The target was the energy transducer TonB from Erythrobacteraceae.

Target sequence: MPLEQAQWARRIIENYPSRALRQEQEGRVQFTVTVGTNGRVNACRITKSSGFPILDDAACRGMERYARFEPALDRSGNPVEGSWSTAVVYAIN

Starting minibinder sequence: MVVLEFETFEEALEAADEQAEAIRSMKGSAGVFMVMPLEDPRDPRRFGLFRSEEAARRFLREGRDILPPRVREELEAAYEEERRR

Structure prediction before any mutation:
């Protein structure tokens, strides 16, 4: 079974950092990921912070650890590095 | 996993924010929502909002009235399709 976005995304969306939960931290992390030719995230840049380093780090580390994207392709079909806009929203009541 | 599809990053993000607001109306709730490009061969330029099945079911059972109608309709369509697999 090939890896699909839903399978690896589950590892991220099921992981609300416990310290952030206890401190009732919530927010939206907007970030750009750089996806290498092997489909893995090799760079993560926060473009708009949630205001909480714990949440910002959780989003980026989760992508670096679990994400598997289809790599970008050049005109000849060869894998090349690419960048994607992403976001993770954490909410608690 | 329930995925909602949108034409743009901004639309997907607005829907995620709306679901976050719904969480704030449901005491004892927490949720994480992810937005990223879909790797759908039919339309590679669309964006997906990813969320857990548990959260989707809870919204449909307990929070339907507090979701905007557009988001509720998309969730119901997506969940119904997932259930029939």
């Amino acid at each position: 079974m090939p890896l699909e976005q839903a399978q690896w995304a589950r590892r991220i969306i099921e992981n609300y950092p416990s310290r952030a939960l206890r401190q009732e931290q919530e927010g939206r992390v907007q970030f750009t990921v750089t996806v290498g030719t092997n489909g893995r995230v090799n760079a993560c840049r926060i473009t708009k912070s949630s205001g909480f380093p714990i949440l910002d780090d959780a989003a980026c580390r989760g992508m670096e650890r679990y994400a598997r994207f289809e790599p970008a392709l050049d005109r000849s079909g060869n894998p090349v590095e690419g960048s994607w806009s992403t976001a993770v929203v954490y909410a608690i009541n | 996993m329930v995925v909602l599809e949108f034409e743009t990053f901004e639309e997907a993000l607005e829907a995620a924010d709306e679901q976050a607001e719904a969480i704030r109306s449901m005491k004892g709730s927490a949720g994480v929502f992810m937005v990223m490009p879909l790797e759908d061969p039919r339309d590679p330029r669309r964006f997906g909002l990813f969320r857990s099945e548990e959260a989707a079911r809870r919204f449909l059972r307990e929070g339907r009235d507090i979701l905007p109608p557009r988001v509720r309709e998309e969730l119901e369509a997506a969940y119904e399709e997932e259930r029939r697999r």

None of these binders was made or assayed; all structures and binding effects are computed predictions.

## Trial 1

F33H and F50E in the binder, compared with the parent (the best design so far, here the starting one), produced much looser predicted binding. On the binder's second strand, His33 kept the backbone hydrogen bond to target Val89 but lost phenylalanine's side-chain packing there. On the third strand, Phe50 had rested against the target's helical Gln5, Ala6 and Ala9, which Glu50 only grazed. Both changes put polar groups against largely nonpolar surface, a likely reason for the loss.

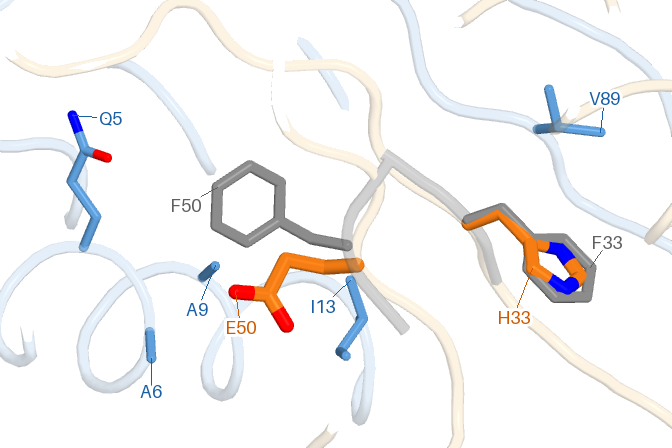
F50E and F33H near target Gln5, Ala6, Ala9, Ile13 and Val89, with old side chains in gray, new ones in orange and target residues in blue. Here and below, any dashes link polar atoms that lie close in one sampled model; the description keeps to bonds found in a majority of the models.

## Trial 2

Predicted binding after F9N, K27T, F33I and L38Q deteriorated sharply. The variant could not be placed reliably on the target, so its contacts were unknown. In the parent, Phe9 of the first helix had covered target Ser85, Thr86 and Ala87, and Phe33 had lain against target Val89, while the binder's loop residues Lys27 and Leu38 were peripheral. Removing both aromatic rings may have left the target's strand poorly covered.

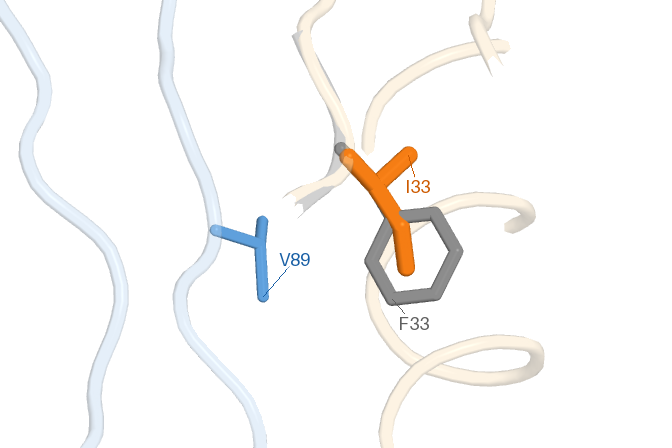
F33I beside target Val89.

## Trial 3

Upon F9Y, V35E, E39D and F50Y, the complex was predicted to form far less readily. No dependable binding arrangement emerged. Binder Val35 had paired through its backbone with target Ala87, and a charge there may have been hard to bury. Aspartate also had less reach than the binder's loop residue Glu39, which had met target Gln5, Phe69 and Glu70. The hydroxyls added to binder Phe9 and Phe50 could not be judged separately.

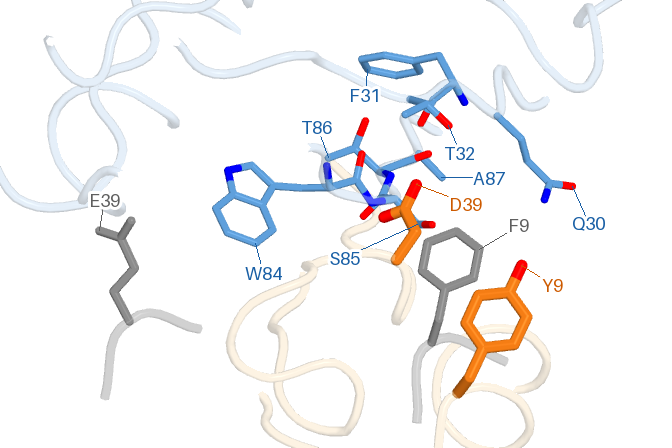
E39D and F9Y, with the variant laid onto the parent's pose and target Gln30 to Thr32 and Trp84 to Ala87 drawn.

## Trial 4

K27P and S29A produced tighter predicted binding than the parent. Binder Pro27, in the loop before the second strand, brushed target Asn93 just as lysine had, and Ala29 kept serine's backbone pairing with Asn93. Elsewhere, binder Glu53 gained a backbone hydrogen bond to target Glu14, while binder Ala30 eased away from target Ile92. The local contacts did not explain the gain, though proline may have stiffened the loop. This variant became the parent.

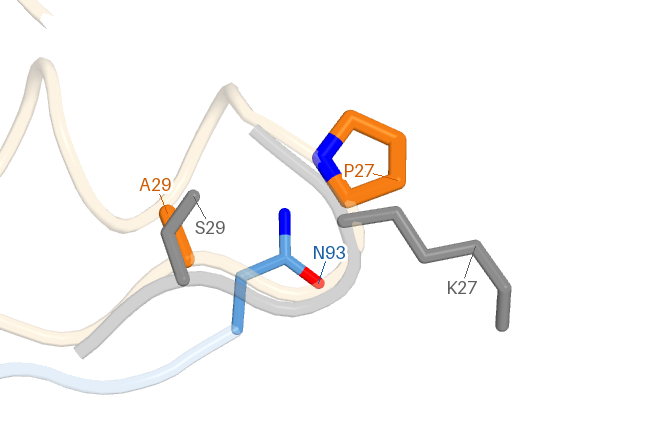
S29A and K27P beside target Asn93.

## Trial 5

Modelled binding after R24K and A29K fell steeply. On the binder's first helix, Lys24 kept the salt bridge to target Glu26 and the backbone hydrogen bond to target Asn93, but lacked arginine's packing against Glu26. Binder Lys29 still paired with Asn93. Farther away, binder Asp17, Met34 and Phe50 lost packing with target Arg28, Val88 and Ala9, respectively. Preserving the charge pair was apparently not enough to preserve the wider fit.

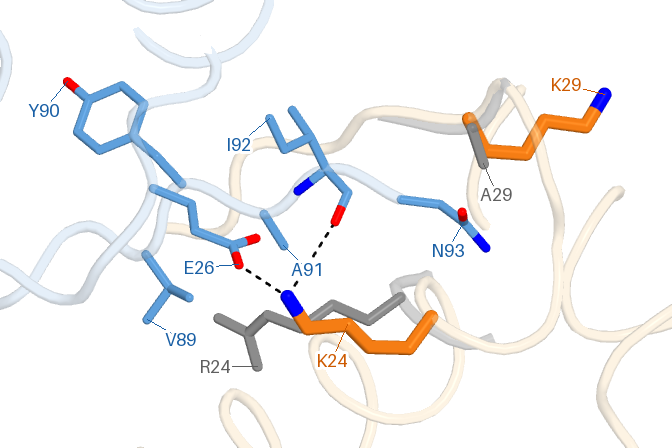
R24K and A29K near target Glu26 and Val89 to Asn93.

## Trial 6

With R24M, A29S, G31S and F47H, the complex was expected to form much less readily. Its geometry was too uncertain to read. Methionine could not have replaced the salt bridge from binder Arg24 to target Glu26, one plausible cost. The serines fell where the binder's strand had paired with target Asn93 and Ala91, and binder Phe47 had only skimmed target Ser85.

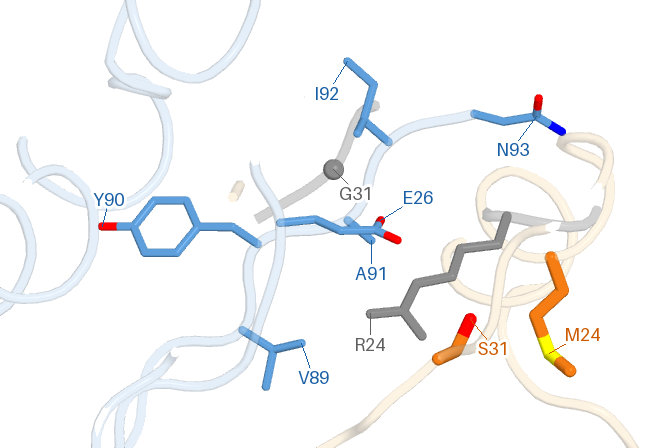
R24M and G31S near target Glu26 and Val89 to Asn93, with the variant laid onto the parent's pose.

## Trial 7

F33L and M34N produced looser predicted binding than the parent. Binder Leu33 retained both the backbone pairing and the packing with target Val89. Binder Met34 had reached from the second strand into a hydrophobic patch of target Ala9, Ile12, Ile13 and Val88, whereas the shorter, polar Asn34 made only a hydrogen bond to the backbone of target Ala87. That was probably a poor exchange for buried nonpolar surface, although neither change was tried alone.

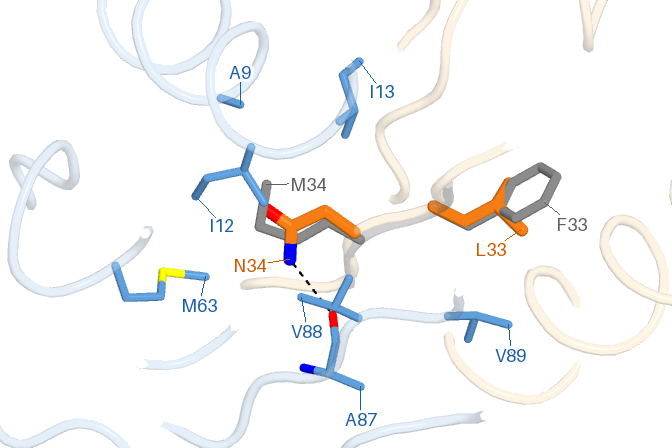
M34N and F33L among target Ala9, Ile12, Ile13, Met63 and Ala87 to Val89.

## Trial 8

Computed binding after V3T, P27L, A30I and F33Y deteriorated greatly. The prediction did not settle on a trustworthy complex. Binder Val3, Pro27 and Ala30 had touched the target only lightly, so lost contacts were a weak explanation. Leucine may have freed the loop, isoleucine may have crowded the space near target Leu21 and Ile92, and tyrosine added a hydroxyl to the ring beside nonpolar target Val89.

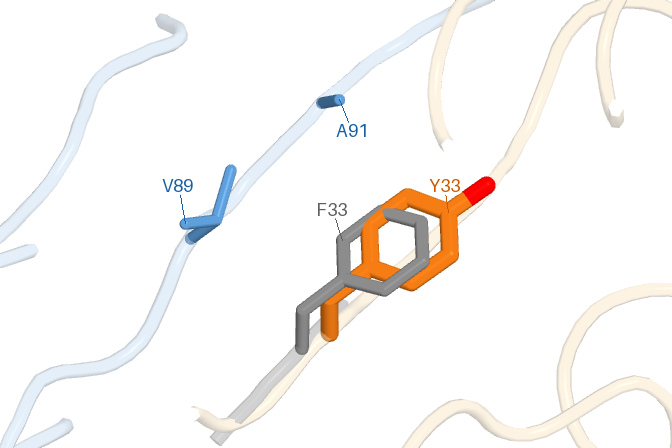
F33Y near target Val89 and Ala91.

## Trial 9

Upon I23V and F33V, the modelled complex formed less readily. On the binder's first helix, Ile23 had spanned target Ala91 and Ile92, but valine reached only Ala91. Binder Val33 kept its backbone hydrogen bond to target Val89 while losing the packing against it. Binder Leu13 also drew back from target Gln30. Both replacements stayed hydrophobic, suggesting that side-chain reach mattered along this strand as well.

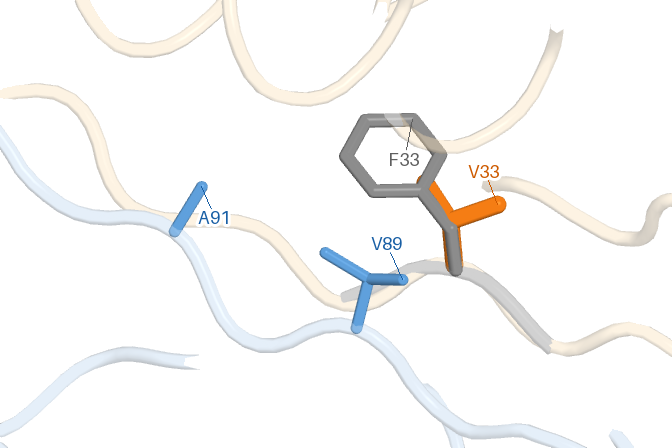
F33V near target Val89 and Ala91.

## Trial 10

A20L, I23D, S25M and M36I produced far looser predicted binding than the parent. No credible docking was found. Asp23 put a charge on the helix face that had met target Ala91 and Ile92, and Leu20 added bulk near target Val89; binder Ser25 had been marginal. On the binder's second strand, branched isoleucine may have been unable to follow flexible Met36 in among target Gln5, Trp8 and Phe69.

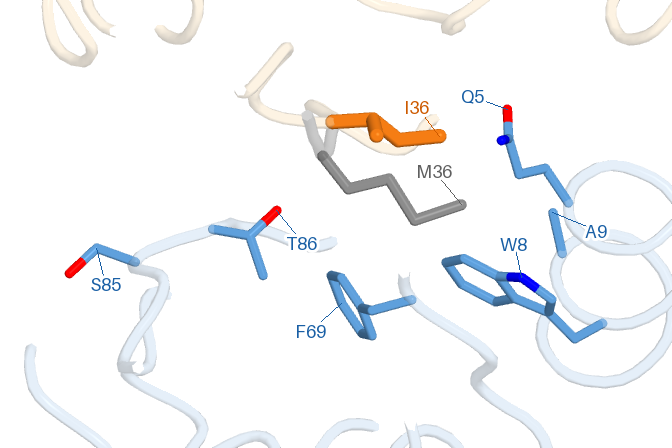
M36I near target Gln5, Trp8, Ala9 and Phe69.

## Trial 11

Predicted binding after L13E and F50Y declined. Binder Leu13, on the first helix, had leaned against target Arg28 and Gln30; glutamate formed a salt bridge with the former and a hydrogen bond with the latter. Binder Tyr50 kept phenylalanine's contacts, reached target Ile13 and hydrogen-bonded to target Gln5. However, binder Asp17 lost its packing with Arg28, and binder Glu39 lost its hold on Gln5. The new polar contacts seemed to compete with existing ones, and may not have repaid the cost of shedding water.

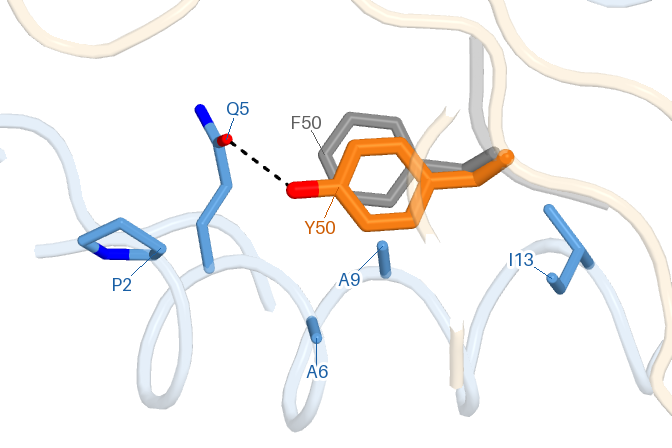
F50Y near target Pro2, Gln5, Ala6, Ala9 and Ile13.

## Trial 12

Upon A29S, V35H, P37A and L38F, the complex was predicted to form much less readily. The binder's position was left unresolved. Its Pro37, at the end of the second strand, had sat against target Trp84 and made a backbone hydrogen bond to target Gln5. Alanine gave up that ring, while His35 and Phe38 added bulk nearby, possibly disturbing the pairing with target Ala87. Ser29 restored the binder's starting residue.

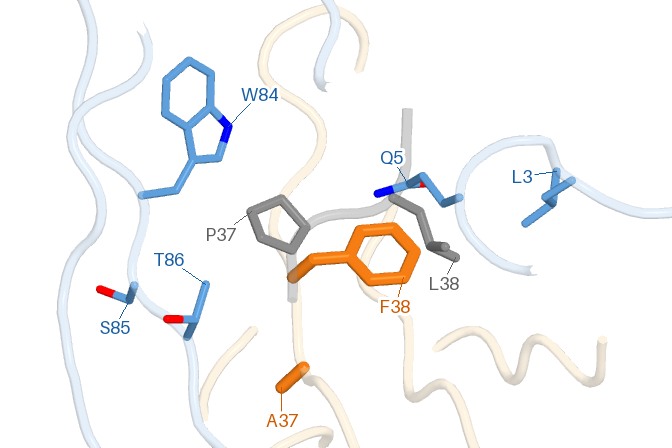
P37A and L38F near target Leu3, Gln5 and Trp84 to Thr86, with the variant laid onto the parent's pose.

## Trial 13

V3M, D17E, I23V and V32F produced much looser computed binding than the parent. Binder Met3 lost valine's faint contact with the target, Glu17 kept the salt bridge to target Arg28, and Val23 again fell short of target Ile92. On the binder's second strand, Phe32 met the same target residues as valine had: Ile13, Tyr16 and Tyr90. Its ring may have crowded that site, but the contacts alone did not account for so large a drop.

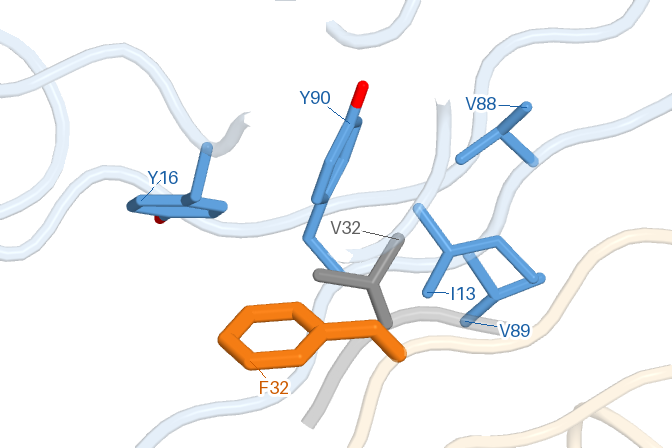
V32F among target Ile13, Tyr16 and Val88 to Tyr90.

## Trial 14

Modelled binding after M1K, A29Y, A30G and V32I worsened considerably. The binder's terminal Met1 had lain along target Ala6, Arg10 and Ile13, whereas lysine found no lasting contact, perhaps because its charge suited neither the nonpolar residues nor Arg10. Binder Tyr29 kept the pairing with target Asn93, and Ile32 kept valine's partners. Binder Gly30 no longer brushed target Leu21 and may have made the strand more flexible.

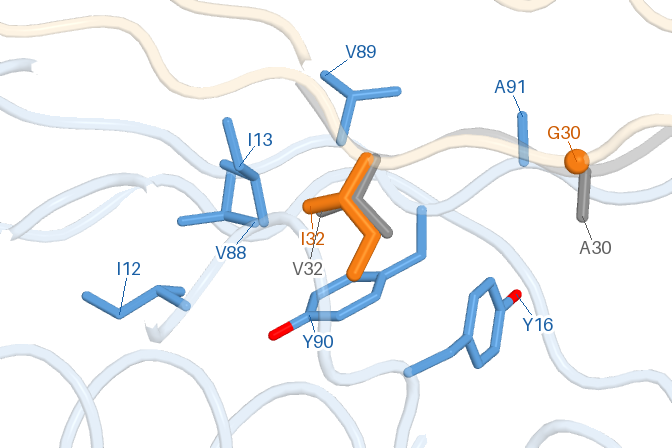
V32I and A30G near target Ile12, Ile13, Tyr16 and Val88 to Ala91.

## Trial 15

With F9H, A20M, P37M and E39Y, the complex was expected to form far less readily. No bound structure could be trusted. Tyr39 removed a negative charge that had lain close to target Glu70, but also replaced the binder side chain fitted against target Gln5 and Phe69. Binder His9 made the cover over target Ser85 to Ala87 more polar, Met20 added bulk near target Val89, and Met37 replaced the ring beside target Trp84. Any of these could have contributed.

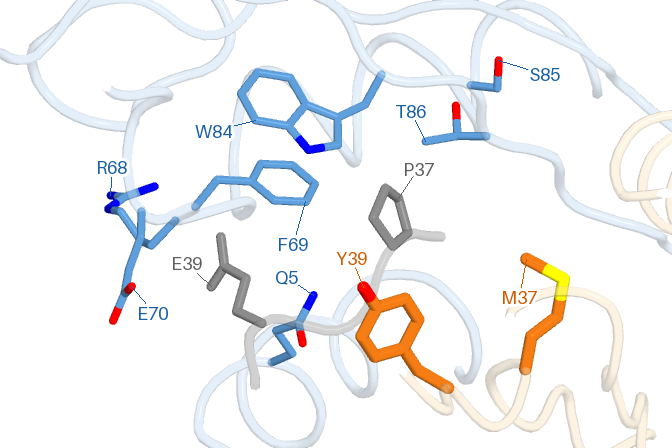
E39Y and P37M near target Gln5, Arg68 to Glu70 and Trp84 to Thr86, with the variant laid onto the parent's pose.

## Trial 16

G31H, R51Q, E54A and I66A produced tighter predicted binding than the parent. Binder His31 kept glycine's backbone pairing with target Ala91, Gln51 grazed target Ile13 as arginine had, and positions 54 and 66 on the second helix stayed clear of the target. Binder Ile23 gained packing and a backbone hydrogen bond with target Asn93, and binder Met34 shifted from target Val88 toward Trp8. Some packing was lost at binder Arg24 and Phe50. The gain seemed indirect and could not be assigned to a single change. This variant became the parent.

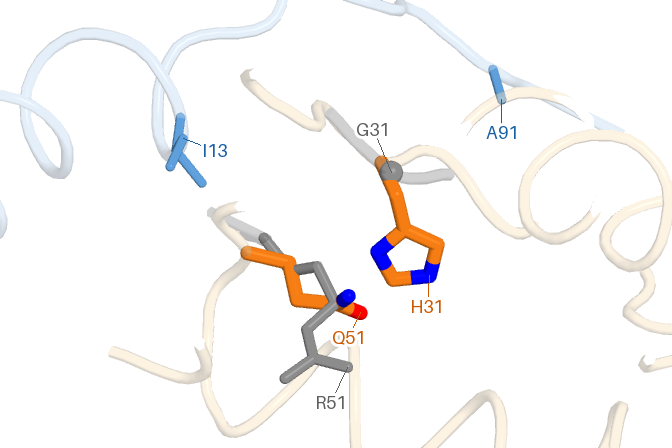
G31H and R51Q near target Ile13 and Ala91.

## Trial 17

Predicted binding after P27N and V35F deteriorated severely. The variant had no well-defined place on the target. Asn27 removed the binder's loop proline near target Asn93, and Phe35 put a large ring where the binder's strand had paired with target Ala87. Like the earlier glutamate and histidine, phenylalanine was larger than valine, hinting at limited room, though position 35 was never changed alone.

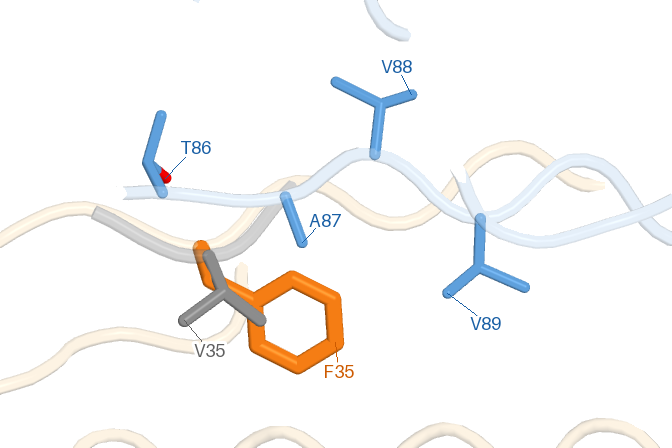
V35F beside target Thr86 to Val89.

## Trial 18

Upon I23L, A29K, P37M and F50H, the modelled complex formed less readily. Binder Leu23 kept isoleucine's packing but lost its backbone hydrogen bond to target Asn93, and Lys29 lost its pairing with Asn93 too. Binder Met37 preserved proline's contacts, while His50 only skimmed target Gln5. Binder Met36 and Glu39 also loosened against the target's Phe69 and Glu70, respectively. Fraying at both ends of the binder's strand was a plausible cause.

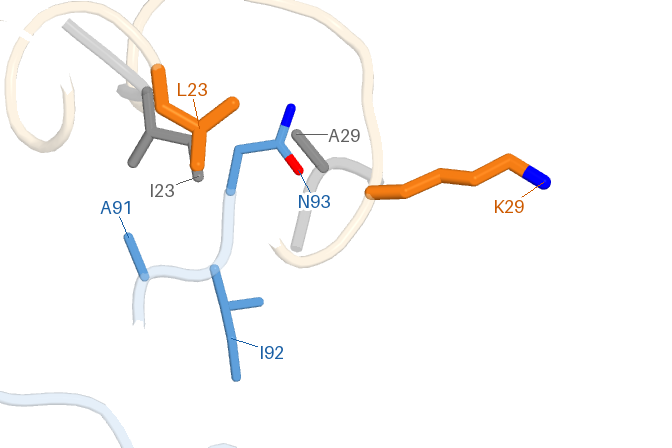
I23L and A29K beside target Ala91, Ile92 and Asn93.

## The final design

The best design came from trial 16 and carried K27P, S29A, G31H, R51Q, E54A and I66A. It was predicted to bind much better than the starting design, with a confidently modelled interface.

Final sequence: MVVLEFETFEEALEAADEQAEAIRSMPGAAHVFMVMPLEDPRDPRRFGLFQSEAAARRFLREGRDALPPRVREELEAAYEEERRR

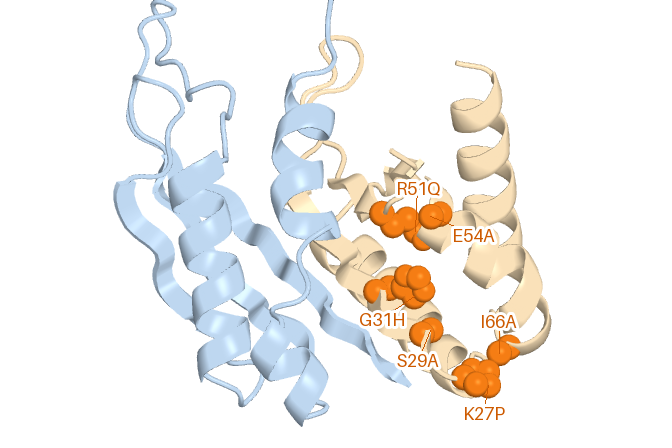
The whole final complex, with the target pale blue, the binder pale orange and side chains that differ from the start as orange spheres.

The predictions favored a binder strand paired with target Ala87, Val89, Ala91 and Asn93 through the backbones of positions 35, 33, 31 and 28 to 29. Along that strand they favored compact valines at 32 and 35, phenylalanine at 33 over target Val89, and long, flexible methionines at 34 and 36 against the hydrophobic surface of target Trp8, Ile12, Ile13 and Phe69. Binder Pro37 met target Trp84, and Glu39 reached target Gln5 and Phe69.

Around the strand, the favored binder had nonpolar Met1 and Phe50 against the target's first helix, and Phe9, Leu13 and Ile23 against its strands. Binder Asp17 and Arg24 supplied opposite charges for target Arg28 and Glu26. Because changes always came in groups, these preferences were inferences. Overall, the predictions argued against shortening the hydrophobic side chains, trading them for polar contacts or enlarging position 35. They favored keeping the main contact residues and adjusting nearby positions, as with Pro27, Ala29 and His31.